# Mutating a minibinder against a DUF393 domain-containing protein

The target is a DUF393 domain-containing protein from an Actinomycetota bacterium.

Target sequence: MTPSLQPLVVIYDGDCRFCRAFAQIARRVARPPGIRLLPFDDPRAARILEVVPEEVRHMSVHAADSRGLASATEAFRLILTRLRGGRLLLATGVHRVYPVVARNRSLIGRFVPDLPRPPVA

Starting binder: DKKDLKFLLSLFEFALDILEKYVKKIEKKLDEDKEDAKEEFELYYYIFRYLERFLKKMGKPVKYDKDLKEKYDEISKRFYKIKFSFLKLIKKYN

All structures and binding outcomes here are computed predictions rather than measurements.

## Step 1: Leu5Val and Leu8Gln

The Leu5Val/Leu8Gln variant should bind less tightly than the starting design. Gln8 keeps leucine's contacts with the target's Leu107, Ile108 and Phe111, but a polar amide probably suits that greasy patch poorly. Val5 also loses a marginal contact with target Phe111.

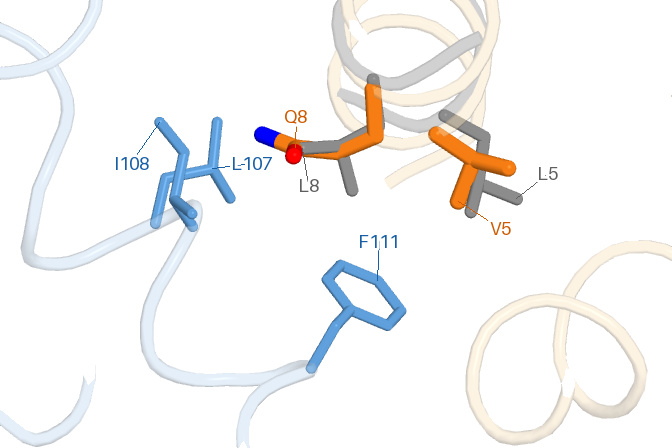
Leu8Gln and Leu5Val, old side chains gray and new ones orange, with target Leu107, Ile108 and Phe111 in blue. The close-ups each come from a single predicted structure, whose polar contacts are dashed; the text counts only contacts that most of the models share.

## Step 2: Tyr22Gln and Tyr46Phe

Following Tyr22Gln and Tyr46Phe, the complex is predicted to be about equally stable, so the starting design stays. Position 22 shifts its hydrogen bond from the target's Gly85 backbone to that of Leu88. Phe46 loses the hydrogen bond to target Arg28 but keeps its packing, suggesting the hydroxyl is dispensable.

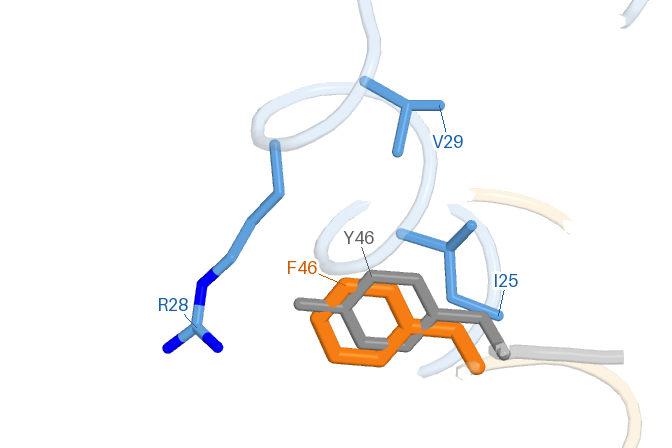
Tyr46Phe beside target Ile25, Arg28 and Val29.

## Step 3: Leu8Gln and Lys29Asn

The Leu8Gln/Lys29Asn mutant should bind far less avidly than the starting design. Asn29 still touches target Leu88, while Gln8 again puts an amide against hydrophobic residues. Glutamine is the common suspect, though the contacts don't explain the larger drop than in step 1.

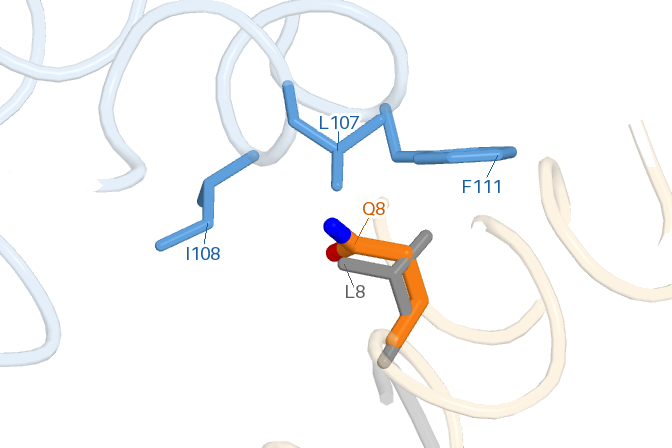
Leu8Gln with target Leu107, Ile108 and Phe111.

## Step 4: Lys21Asn and Glu39Tyr

Think of Lys21Asn with Glu39Tyr as roughly neutral for predicted binding; neither is kept. Asn21 still meets target Thr92. Tyr39 stays against target Arg84 but gives up the salt bridge to target Arg31, which therefore looks expendable.

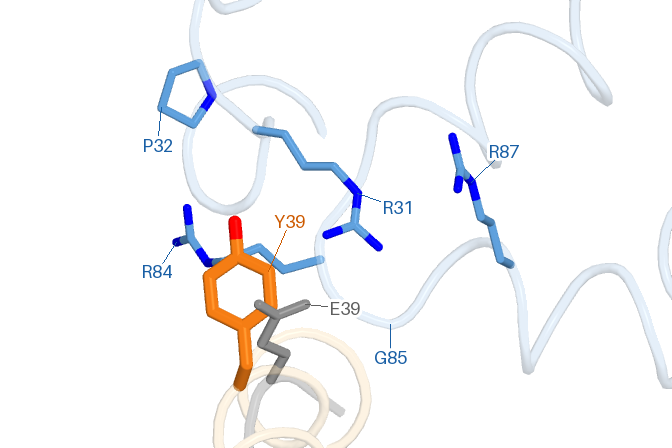
Glu39Tyr near target Arg31, Pro32, Arg84, Gly85 and Arg87.

## Step 5: Phe7Trp and Glu39Gly

Once Phe7Trp and Glu39Gly are made, the modelled interaction stays about as strong, and the starting design remains. Trp7 keeps phenylalanine's contacts with the target's Val100, Asn104 and Leu107 and adds Ile108, so a larger ring seems to fit. Gly39 loses the salt bridge to target Arg31.

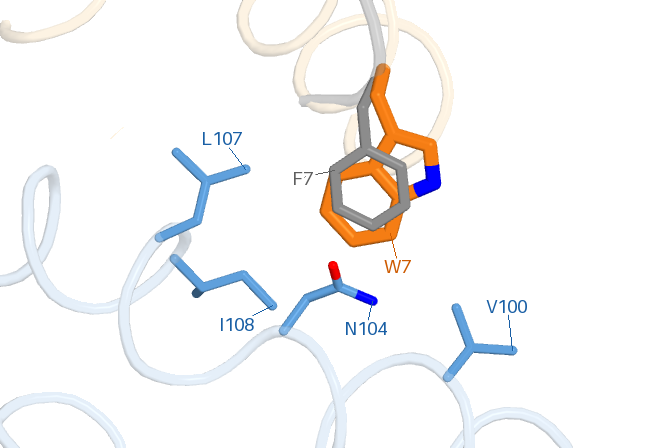
Phe7Trp beside target Val100, Asn104, Leu107 and Ile108.

## Step 6: Asp4Glu and Leu8Ala

The Asp4Glu/Leu8Ala variant is predicted to engage the target less strongly than the starting design. Glu4 gains a salt bridge to target Arg110, but Ala8 no longer reaches target Leu107 or Ile108. The lost hydrophobic packing probably outweighs the new charge pair.

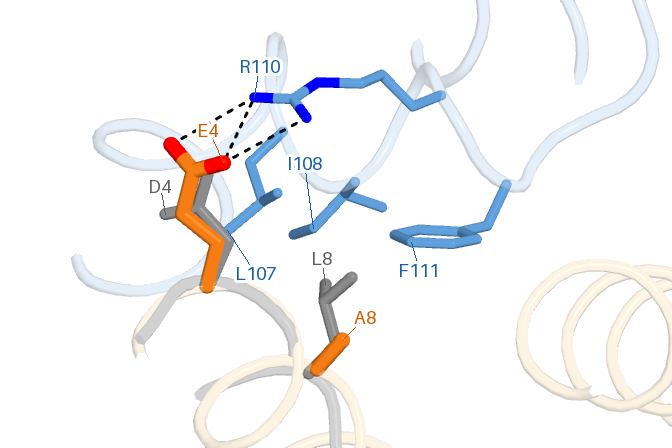
Leu8Ala and Asp4Glu with target Leu107, Ile108, Arg110 and Phe111.

## Step 7: Asp36Leu and Glu39Asp

The Asp36Leu/Glu39Asp variant should bind more tightly than the starting design, and it becomes the best design so far. The contacts don't explain why: position 36 has no persistent target contact before or after, and the shorter Asp39 loses the salt bridge to target Arg31. Leucine favors helices more than aspartate does, so it might steady the binder's second helix.

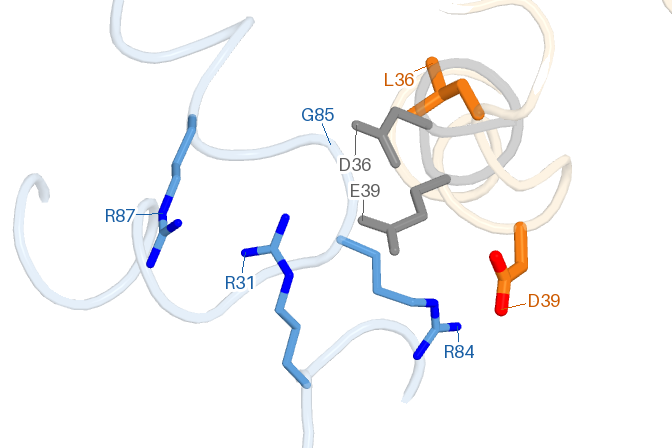
Glu39Asp and Asp36Leu with target Arg31, Arg84, Gly85 and Arg87.

## Step 8: Glu42Thr and Tyr46Thr

Following Glu42Thr and Tyr46Thr, the complex should be about as stable as with the best design so far, which stays. Thr42 loses the salt bridge to target Arg84. Thr46 keeps the target's Ile25 but lets go of Arg28 and Val29. Those contacts apparently contribute little.

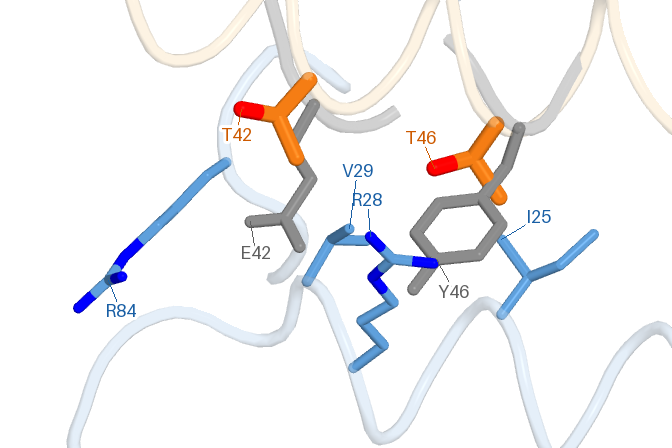
Tyr46Thr and Glu42Thr near target Ile25, Arg28, Val29 and Arg84.

## Step 9: Asp39Thr and Tyr50Phe

The Asp39Thr/Tyr50Phe mutant should bind much as the best design so far does, and is set aside. Thr39 settles against target Arg84. The ring at 50 keeps the target's Ala21 and exchanges Ile25 and Leu115 for Phe18 and Val112, plausibly an even hydrophobic trade.

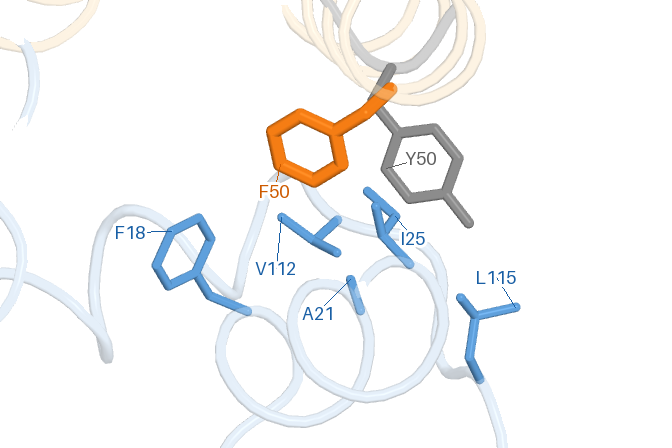
Tyr50Phe among target Phe18, Ala21, Ile25, Val112 and Leu115.

## Step 10: Glu42Ile and Tyr46Ala

Think of Glu42Ile with Tyr46Ala as about neutral for predicted binding; neither carries forward. Ile42 keeps target Val29 but cannot form the salt bridge to target Arg84, and Ala46 gives up nearly all of tyrosine's packing. As in step 8, these positions appear forgiving.

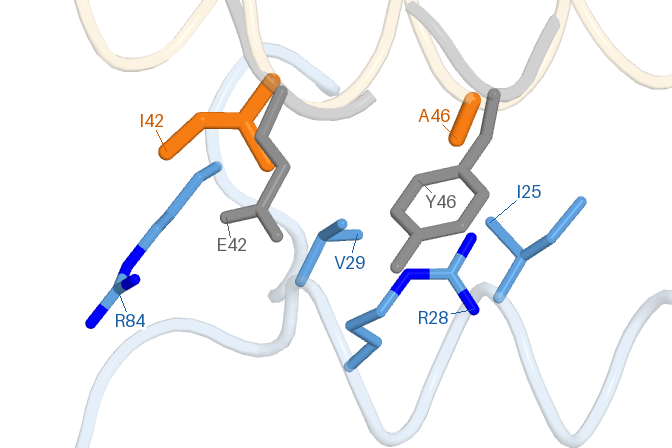
Glu42Ile and Tyr46Ala with target Ile25, Arg28, Val29 and Arg84.

## Step 11: Leu5Ile and Leu8Arg

Once Leu5Ile and Leu8Arg are made, the predicted interaction is severely undermined relative to the best design so far. Arg8 loses target Ile108 and brings a positive charge near target Arg110, while Ile5 makes no lasting contact. Repulsion and poorer hydrophobic packing at position 8 are the likely causes.

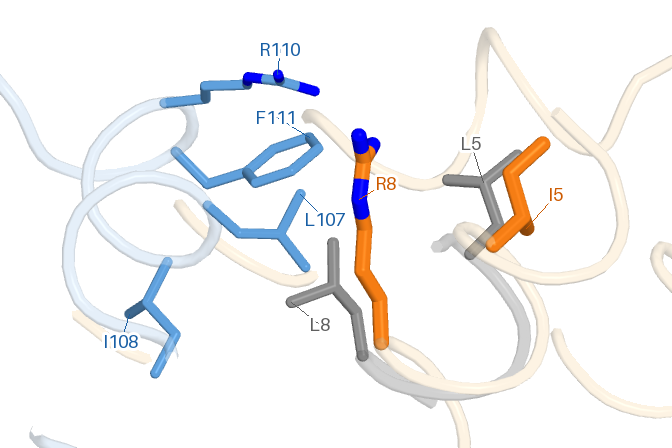
Leu8Arg and Leu5Ile with target Leu107, Ile108, Arg110 and Phe111.

## Step 12: Tyr22Leu and Glu40Gly

The Tyr22Leu/Glu40Gly variant is predicted to engage the target more strongly than the best design so far, and replaces it. Leu22 gives up the hydrogen bond to the target's Gly85 backbone, keeps its Leu88 and Leu89, and adds Thr92. Gly40 loses glutamate's salt bridge to target Arg31 and hydrogen bond to target Gly85. An aliphatic side chain may fit the target's leucines better, but neither mutation is tested alone.

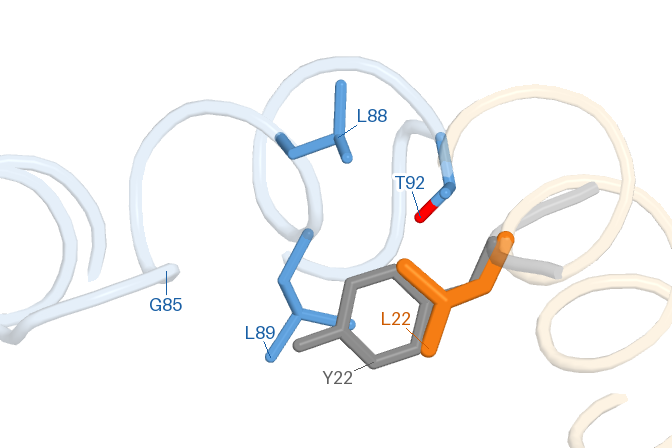
Tyr22Leu beside target Gly85, Leu88, Leu89 and Thr92.

## Step 13: Phe7Asn and Leu43Trp

The Phe7Asn/Leu43Trp variant should bind far less tightly than the best design so far. Asn7 loses the ring's contacts with target Val100, Asn104 and Leu107. Trp43 reaches more of the target, including Leu80, Leu83 and Leu89, while binder Tyr46 slips off target Arg28. Either the missing ring or crowding by tryptophan could be responsible.

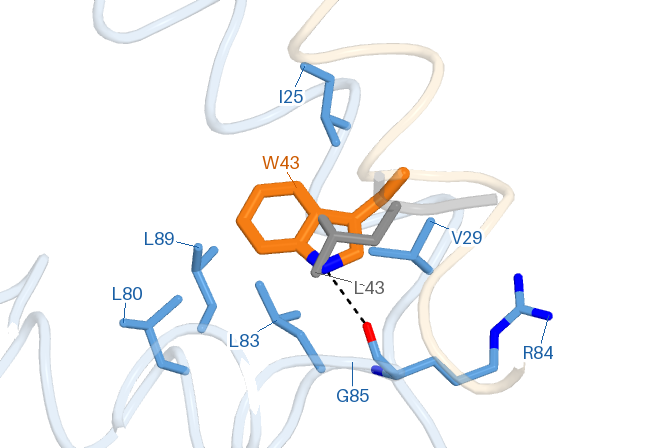
Leu43Trp among target Ile25, Val29, Leu80, Leu83, Arg84 and Leu89.

## Step 14: Ile18Val and Tyr50Asp

Following Ile18Val and Tyr50Asp, the modelled complex is about equally stable, so the best design so far stands. Val18 retains target Thr92 and Val94. Asp50 loses tyrosine's packing against target Ile25, Pro113 and Leu115, suggesting that this ring is not essential.

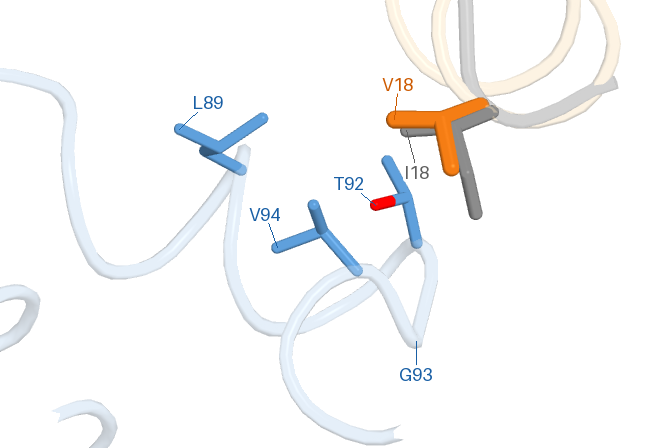
Ile18Val near target Leu89, Thr92, Gly93 and Val94.

## Step 15: Phe14Glu and Ile18Tyr

The Phe14Glu/Ile18Tyr mutant should bind about as avidly as the best design so far, and is not kept. Glu14 still touches target Val97, while Tyr18 adds target Gly93 and Val97 to isoleucine's contacts. The new ring may compensate for the lost one.

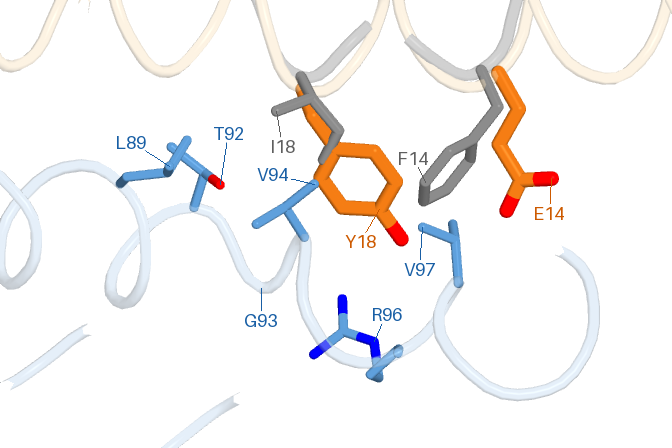
Ile18Tyr and Phe14Glu with target Thr92, Gly93, Val94, Arg96 and Val97.

## Step 16: Leu22Phe and Lys57Pro

Think of Leu22Phe with Lys57Pro as roughly neutral for expected binding; both are left behind. Phe22 holds the target's Leu88 and Leu89 but loses Thr92. Pro57 removes a positive charge near target Arg17, yet only grazes target Phe111 and may strain the binder's helix, so the effects could cancel.

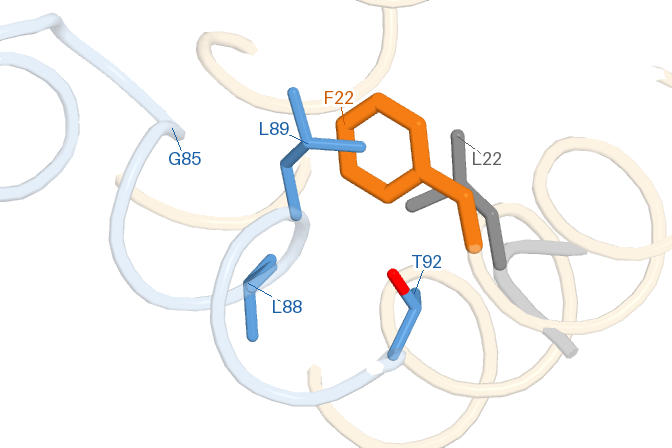
Leu22Phe beside target Gly85, Leu88, Leu89 and Thr92.

## Step 17: Glu42Asp and Tyr50Leu

The Glu42Asp/Tyr50Leu variant is predicted to engage the target about as strongly as the best design so far, which stays. Asp42 loses the salt bridge to target Arg84, and Leu50 trades tyrosine's contacts for target Ala21. Both positions again look tolerant.

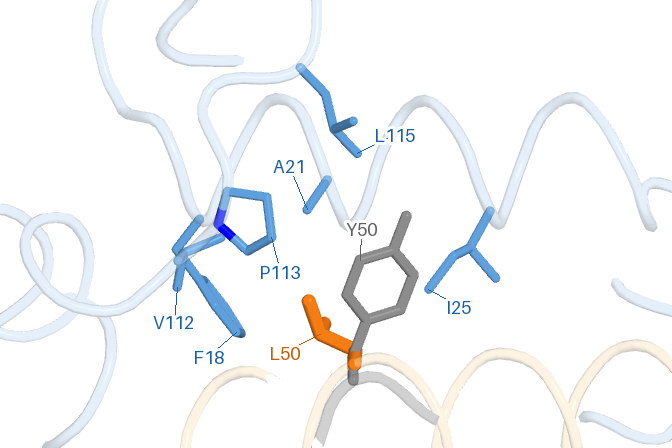
Tyr50Leu among target Phe18, Ala21, Ile25, Val112, Pro113 and Leu115.

## What this target wants from a binder

The overall best design comes from step 12 and carries Tyr22Leu, Asp36Leu, Glu39Asp and Glu40Gly. It is predicted to bind far better than the start, with a confidently modelled interface.

Final binder: DKKDLKFLLSLFEFALDILEKLVKKIEKKLDEDKELAKDGFELYYYIFRYLERFLKKMGKPVKYDKDLKEKYDEISKRFYKIKFSFLKLIKKYN

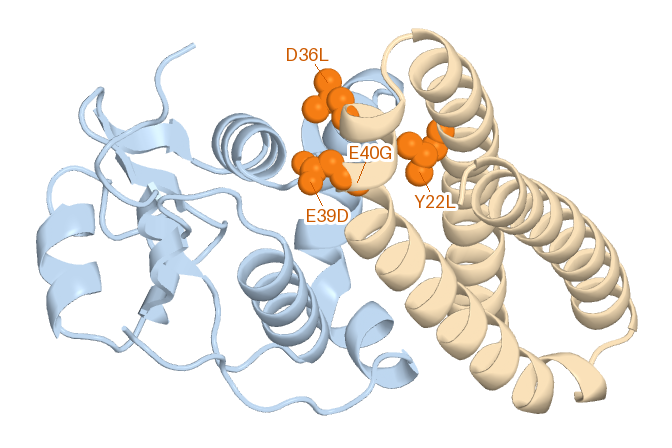
The final complex, target pale blue and binder pale orange, with mutated side chains as orange spheres.

The predictions favor hydrophobic side chains early in the binder's first helix. Leu8, facing target Leu107 and Phe111, is the clearest case: every variant with glutamine, alanine or arginine there has weaker predicted binding, although each carries a second mutation. Binder position 7 appears to want an aromatic ring, phenylalanine or tryptophan, against target Val100, Asn104 and Leu107.

Against target Leu88, Leu89 and Thr92, the predictions favor binder Leu22, together with Gly40. They also favor the binder's Leu36/Asp39 pair, for reasons the contacts leave open.

Binder positions 18, 42, 46 and 50 accept varied side chains, and the salt bridges to target Arg31 and Arg84 seem optional. The changes to avoid, on these predictions, are a small, polar or charged residue at binder position 8, and Asn7 combined with Trp43.